Designing a minibinder for a Dietzia TetR/AcrR regulator

The binder covers a mostly helical surface of its target, a TetR/AcrR family transcriptional regulator from unclassified Dietzia. Leucine, valine, isoleucine and aromatic side chains share this surface with threonines and several arginines. All structures and outcomes here come from computational prediction, and none has been measured in an experiment.

Target sequence: MTSPSAPPTWFPDVPPPGSRRAEIALVAAEEFTRRGYHATRVEHIAHRLALTPGALYRHVPGKYAMFRDAVATLVAELDTATSGLDDLNDLVASVTRATLTHRSRAALYRWQIRYLTPQDRAAVVAADVRIRQRFAEAIRGDDAASSPGAGAGAGA

Starting binder: MKTEKQLIEVIIEVVTVSQGMSPEEVREGIKKRGMRAYVEKIIEELEKNPSDSYFFKMILENILN

Modelled complex:
Amino acid sequence: MTSPSAPPTWFPDVPPPGSRRAEIALVAAEEFTRRGYHATRVEHIAHRLALTPGALYRHVPGKYAMFRDAVATLVAELDTATSGLDDLNDLVASVTRATLTHRSRAALYRWQIRYLTPQDRAAVVAADVRIRQRFAEAIRGDDAASSPGAGAGAGA
Amino acid sequence: MKTEKQLIEVIIEVVTVSQGMSPEEVREGIKKRGMRAYVEKIIEELEKNPSDSYFFKMILENILN
């Protein structure tokens, strides 16, 4: 984790799995999916978590940060789940499992990433391109011309 | 390059999970329509239900390309 990695591979501050921020991100994703970005209020998210808005703000600094965390968590899980896999069946199983774990979040990615800042959106798009390329290569996988095992870092 | 048979097995996995169909129902759908037309139909159905549809749709789009 201490390698001098390029910062644009991912959001610099993705909630750690199992953390309180990650829990908030999952509930926030459900509320943003149901209501849309603009109609969702911090009070809606706080209520779902049995917190006051003030208590929620101690963990995450505002509505945009909750939204960014919701999107980042989903994409990070899928990038991690597909990393290092080159067999199509393994890729499909891994993505299916990750998607079913957090079913409500897919609509968030499709419809609402336009509310991300340009920088945050670019990071999400880069990860999406990486994931799609893994599938494309696995479908063509009869040839031995695949990238070396560290291919996720080669683009920088 | 994956064969059509190999791609059909992936389609079955994705569609059974995403649409709640049995593998047999999926095979029959592919037999009746052909693989490409069937996948295009499923992509349309996934667009109607946005919850977990994006990533299932992404897999199926890669199969068509």

The binder has 65 residues, and every residue named with a higher number belongs to the target. At the start, the binder's N-terminal loop lies against target Ile139 and Arg140, and its first helix crosses Leu88, Val92 and Leu100. Its fourth helix sets Phe55, Phe56, Met58 and Ile59 against largely nonpolar surface, while the loop leading into that helix meets target Arg103, Ala107 and Trp111. Each mutant is made from the current lead, the best design so far, and compared with it.

What happens when Y54W and I59F enlarge two side chains on the fourth helix?

Result: The mutant ranks lower. Binder Tyr54 hydrogen bonds to target Asp128 and Arg132; tryptophan still rests on Tyr109 but lacks the hydroxyl and loses those bonds. Phe59 reaches target Leu88 while giving up Val95. Either replacement could be responsible.

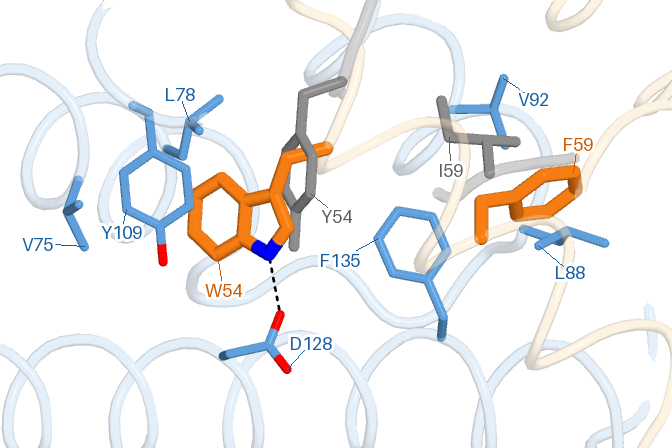
Y54W and I59F, with old side chains gray, new ones orange, and target residues, including Leu88, Tyr109, Asp128 and Phe135, blue. In every panel, a dashed line is a polar contact in that particular model; only those that persist from model to model count as bonds in the text.

How do M1F at the N-terminus and N62G in the fourth helix fare?

Result: Predicted binding is reduced. Phe1 stays against target Arg140 but loses methionine's contact with Ile139 and the backbone hydrogen bond to Arg140. Gly62 has no side chain to cover target Phe135 and may also loosen the helix.

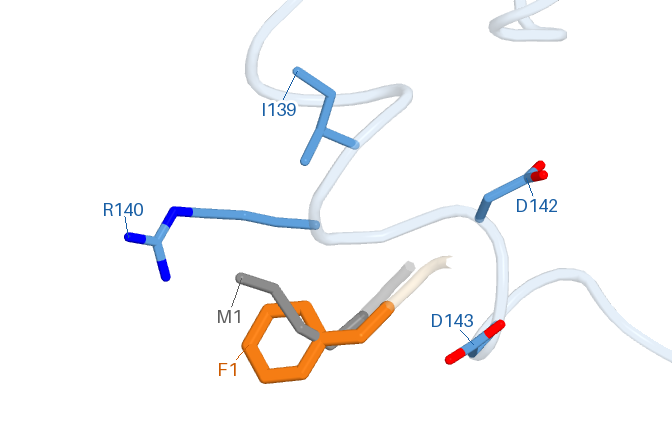
M1F beside target Ile139 and Arg140.

What follows from V10T in the first helix and M58E in the fourth?

Result: The modelled interface deteriorates sharply, and the binder can no longer be placed reliably. In the current lead, Val10 touches target Leu88 and Val92, and Met58 lies on Arg132 and Phe135. Burying a hydroxyl and a charge at these spots is probably costly, even with an arginine nearby.

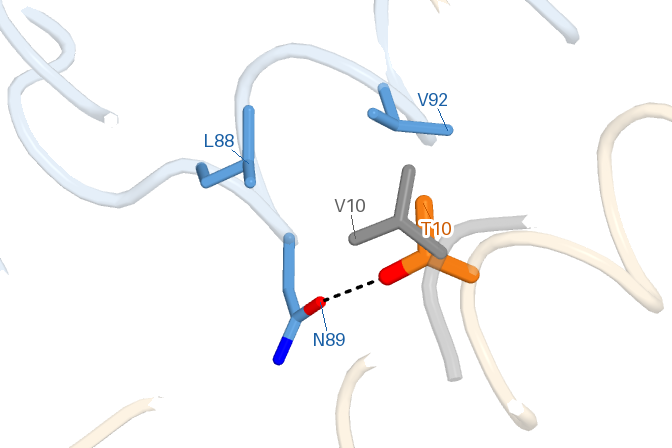
V10T near target Leu88, Asn89 and Val92.

What do V10A and E13W in the first helix do alongside the loop replacement P50G?

Result: This mutant ranks far lower, with no dependable binding geometry. The original Val10 and Glu13 meet target Val92, and Pro50 leans on Trp111. Tryptophan may crowd the first helix's contact, or glycine may leave the loop too flexible, but these effects cannot be separated.

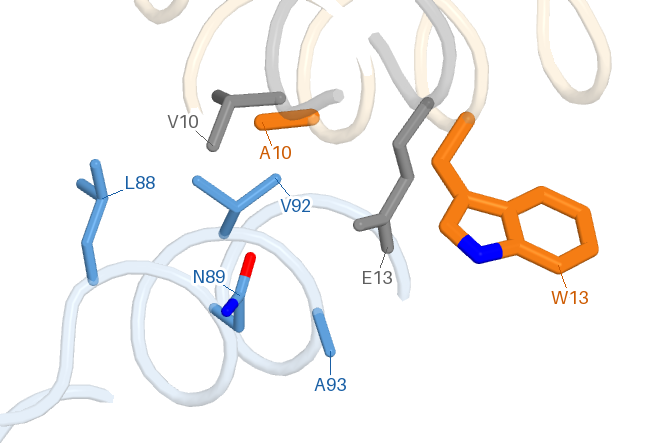
E13W and V10A, laid onto the earlier design's pose, near target Leu88, Val92 and Ala93.

How does the binder respond to K2E, L7M and E61D?

Result: Predicted binding is greatly reduced, and the binder's position becomes uncertain. Lys2, in the N-terminal loop, normally lies against target Leu88 and Ile139, which Leu7 only grazes. Reversing its charge may disturb that end, while shortening Glu61 on the fourth helix may break its salt bridge to target Arg132.

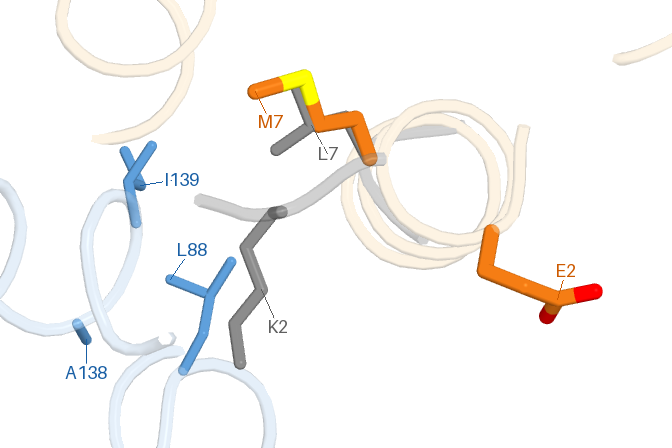
K2E and L7M, superimposed on the earlier design's pose, beside target Leu88, Ala138 and Ile139.

What if L7Y, D52H and Y54H are made together?

Result: The mutant is far inferior by the score and has no trustworthy placement. Histidine at binder position 52 removes a negative charge beside target Arg103, and at 54 it is probably too short to reproduce tyrosine's bonds to Asp128 and Arg132. Tyr7 also adds bulk at the interface edge.

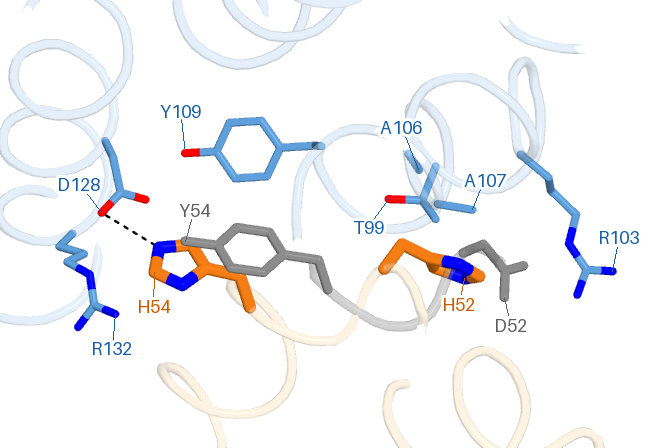
Y54H and D52H with target Arg103, Tyr109, Asp128 and Arg132.

What comes of E9P in the first helix and N49G in the loop before the fourth?

Result: The modelled interface improves, and this mutant becomes the current lead. Neither position holds a consistent contact with the target before or after, so direct contacts do not explain the gain. Nearby, binder Ser51 trades its backbone hydrogen bond to target Ala107 for packing against Ala107 and Arg110, which suggests that the loop settles differently.

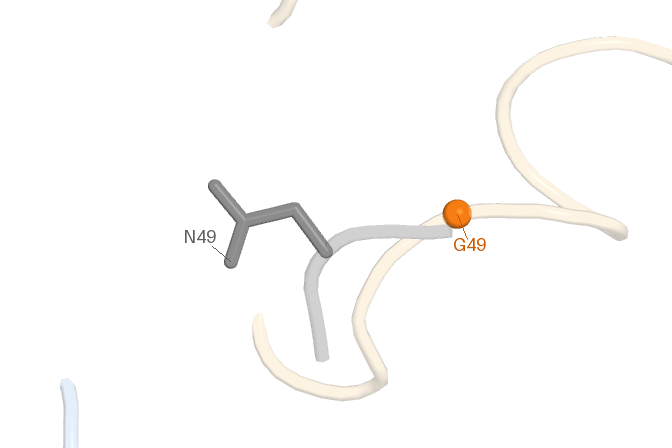
N49G, with no target residue near enough to draw.

Where do Q6Y in the first helix and I59D and I63M in the fourth leave the design?

Result: It ranks far lower, and no convincing complex emerges. Binder Ile59 sits on target Val95 and Phe135, a hydrophobic setting where aspartate would shed water without finding a partner for its charge. That is the likeliest cause, since Gln6 and Ile63 make little or no contact.

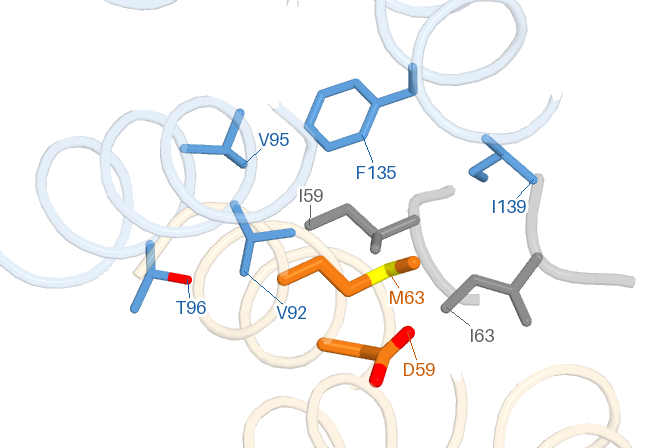
I59D and I63M, laid onto the earlier design's pose, near target Val95, Phe135 and Ile139.

What is the effect of the nonpolar replacements K2M and Y54L?

Result: They are expected to reduce affinity greatly, and the binding mode is unresolved. In the current lead, Lys2 forms a salt bridge with target Asp142 and a hydrogen bond to the backbone of Ala138. Methionine's side chain can supply neither, and leucine cannot replace the bonds from Tyr54 to target Asp128 and Arg132.

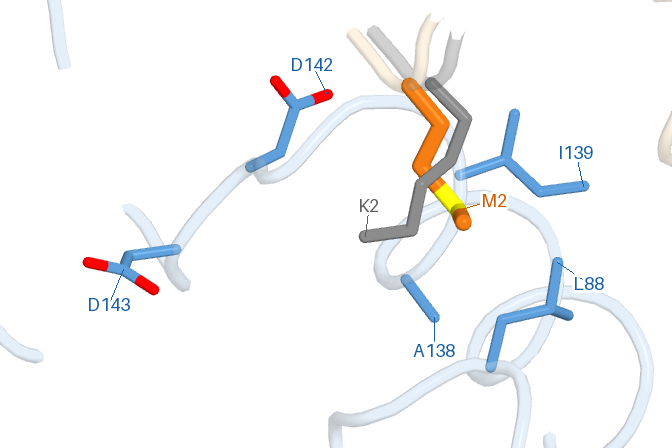
K2M beside target Ala138, Ile139 and Asp142.

How do K2L, E13Y and D52E compare with the current lead?

Result: The modelled interface deteriorates markedly. Leu2 keeps the backbone bond to target Ile139 but loses lysine's links to Ala138 and Asp142. Tyr13 adds packing on target Val92 and Thr96, and Glu52 preserves the salt bridge to Arg103. Binder Tyr54 and Asn62 also lose hydrogen bonds, so missing polar contacts may outweigh the added packing.

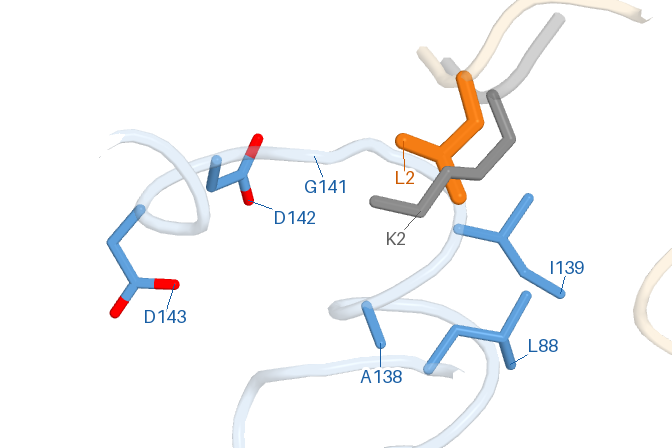
K2L among target Leu88, Ala138, Ile139 and Asp142.

What happens when V10A shortens one helical side chain and N62Q lengthens another?

Result: Predicted binding is improved, and both replacements are carried forward. Ala10 leaves target Val92, keeps Leu88 and gains a backbone hydrogen bond to Asn89, perhaps because a smaller residue lets the helix approach. Gln62 stays on target Phe135 without asparagine's bond to Ala136. V10A also appeared with E13W and P50G, so that earlier drop probably reflects its companions or the different background.

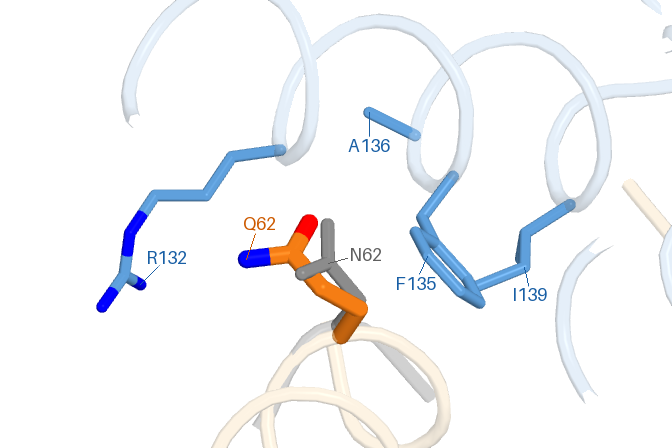
N62Q near target Arg132, Phe135 and Ala136.

What do the loop replacements S51G and D52E do together with F56Q in the fourth helix?

Result: The mutant ranks higher and takes over as the current lead. Gly51 restores the backbone hydrogen bond to target Ala107, and Glu52 maintains the salt bridge to Arg103. Gln56 exchanges phenylalanine's packing on target Thr96, Thr99 and Leu100 for a hydrogen bond to Thr99. An amide plausibly suits these threonine surroundings, although no single replacement can take the credit.

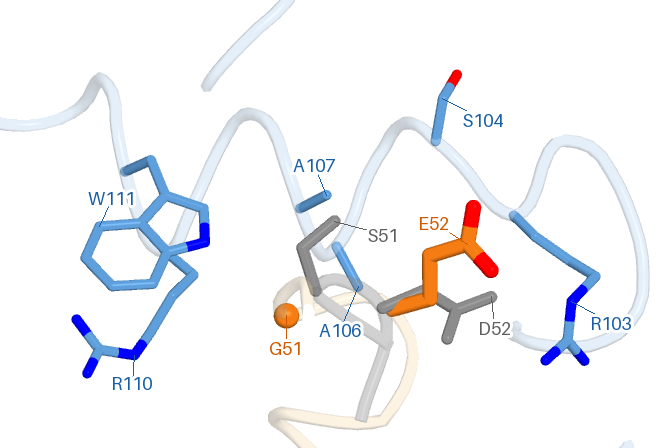
D52E and S51G beside target Arg103, Ala107 and Arg110.

How does the same region take G51W and Y54D?

Result: Predicted binding falls steeply. Trp51 lies on target Ser104 and Ala107 but loses glycine's backbone bond. Asp54 abandons target Tyr109, Asp128 and Arg132 for a salt bridge with Arg110, while binder Glu47 loses its own bridge to that arginine. The new charge pair thus seems only to displace an existing one.

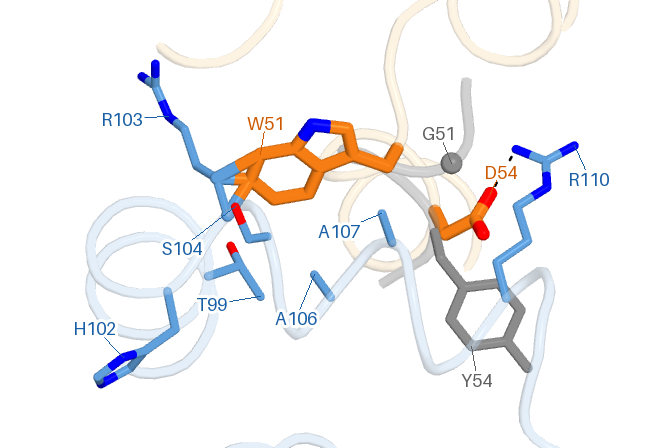
G51W and Y54D with target Ser104, Ala107 and Arg110.

What if K2V and E13I put branched, nonpolar side chains in place of charged ones?

Result: The mutant is inferior by the score. Val2 still touches target Ile139, and Ile13 still touches Val92, but the hydrogen bonds from Lys2 to Ala138 and from Glu13 to Thr96 disappear. The polar tips appear to contribute something that packing alone does not.

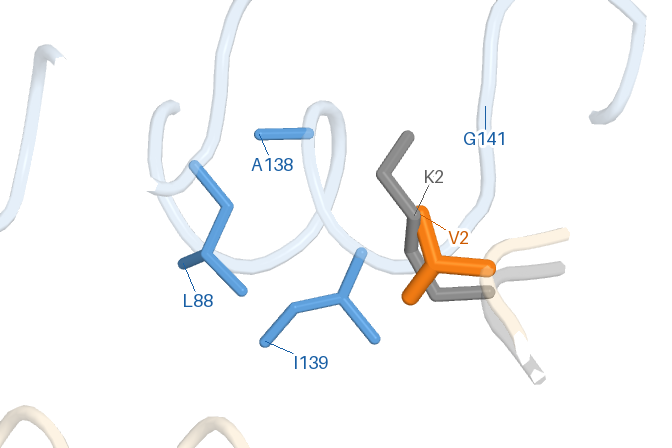
K2V next to target Ala138 and Ile139.

What follows when I59G and I63F shift bulk along the fourth helix?

Result: The design ranks far lower and cannot be positioned with confidence. Glycine removes the side chain that covers target Val95 and Phe135 and may destabilize the helix. Phenylalanine could also fit poorly where binder Ile63 meets target Ile139.

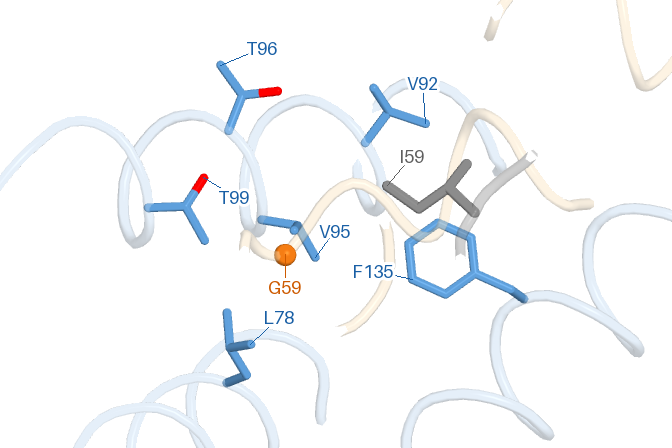
I59G, superimposed on the earlier design's pose, near target Val92, Val95 and Phe135.

How do P9V in the first helix and E47R in the third affect the design?

Result: Predicted binding is essentially unchanged, and the current lead stays. Either residue at binder position 9 only brushes target Asn89. Arg47 gives up the salt bridge to target Arg110, suggesting that this charge pair is dispensable.

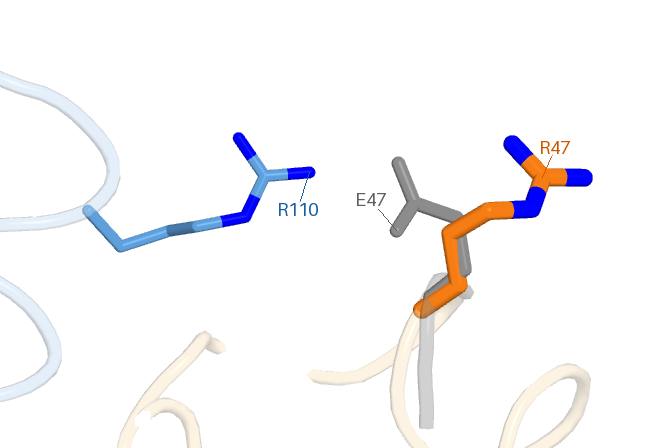
E47R beside target Arg110.

What happens when E13D and E52D shorten two acidic side chains?

Result: The mutant ranks about level and is not adopted. Asp13 loses the hydrogen bond to target Thr96 and scarcely reaches Val92, while Asp52 keeps the salt bridge to Arg103. The Thr96 bond therefore seems minor, which points toward position 2 in the earlier K2V and E13I pair.

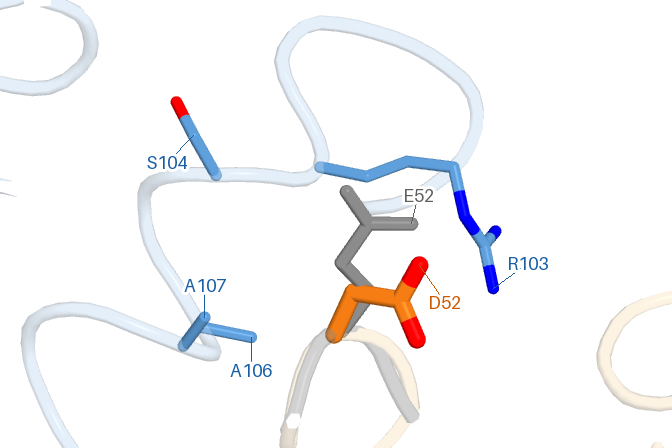
E52D near target Arg103 and Ala107.

How do K2R, E52D and I59V fare, each staying within its chemical class?

Result: Together they are expected to reduce affinity. Arg2 reproduces lysine's contacts, but Asp52 this time lacks the salt bridge to target Arg103, and the shorter Val59 keeps Phe135 while losing Val95. Since E52D was tolerated in the previous mutant, reduced hydrophobic reach at 59 is a reasonable suspect.

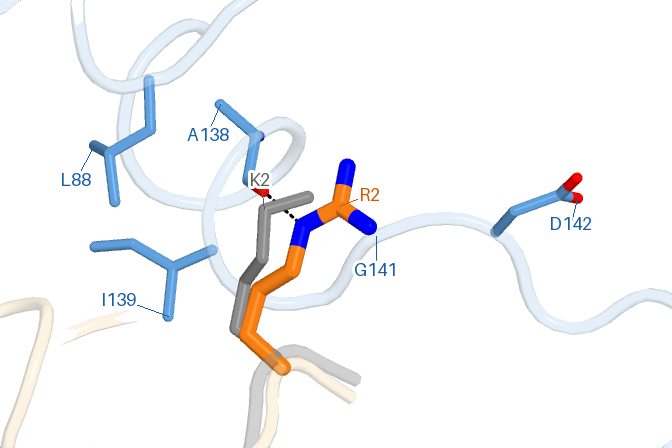
K2R beside target Ala138, Ile139 and Asp142.

What comes of redistributing charge with E13Q, Q19K and Q62E?

Result: The modelled interface is about as good as before, so the current lead is kept. Glu62 adds a salt bridge to target Arg132 while staying on Phe135. In the first helix, Gln13 gains contact with target Ala93 but loses the Thr96 bond, and position 19 still makes no lasting contact. These changes may offset one another or may each matter little.

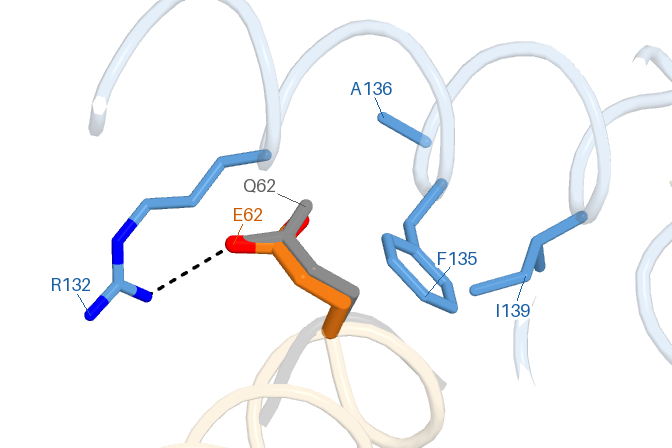
Q62E with target Arg132 and Phe135.

The best design overall carries E9P, V10A, N49G, S51G, D52E, F56Q and N62Q. It ranks far higher than the start, and its interface is predicted with confidence.

Final binder: MKTEKQLIPAIIEVVTVSQGMSPEEVREGIKKRGMRAYVEKIIEELEKGPGESYFQKMILEQILN

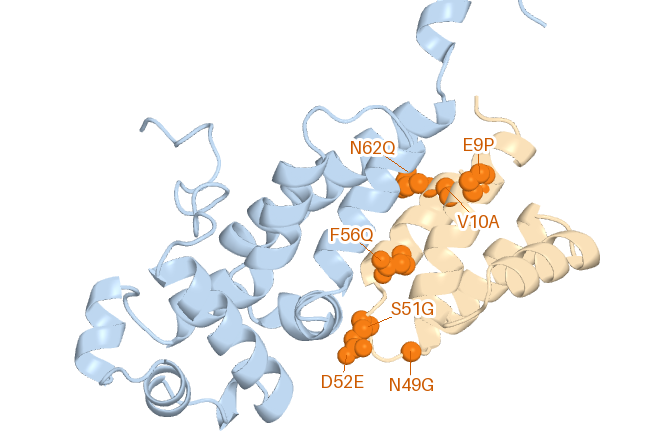
The whole final complex, with the target pale blue, the binder pale orange and side chains that differ from the start as orange spheres.

The predictions favor a hydrophobic face on the binder's fourth helix. Ile59 spans target Val95 and Phe135, Met58 lies on Arg132 and Phe135, and Phe55, which was never varied, reaches Leu74, Leu78 and Tyr109. Beside them, position 54 favors tyrosine, whose ring packs on target Tyr109 while its hydroxyl bonds to Asp128 and Arg132. Every mutant altering 54, 58 or 59 ranks lower, though always with other replacements present.

Around this core, the predictions favor a long, positive side chain at binder position 2 that can bond to the backbone of target Ala138, a small residue at 51 against Ala107, and an acid at 52 facing Arg103. Alanine at 10 and glutamine at 56 and 62 belong to favored combinations, while positions 13 and 47 allow some variation. The replacements to avoid are those that put acids on the hydrophobic face, shrink or enlarge Ile59, remove Tyr54, or make position 2 nonpolar or acidic.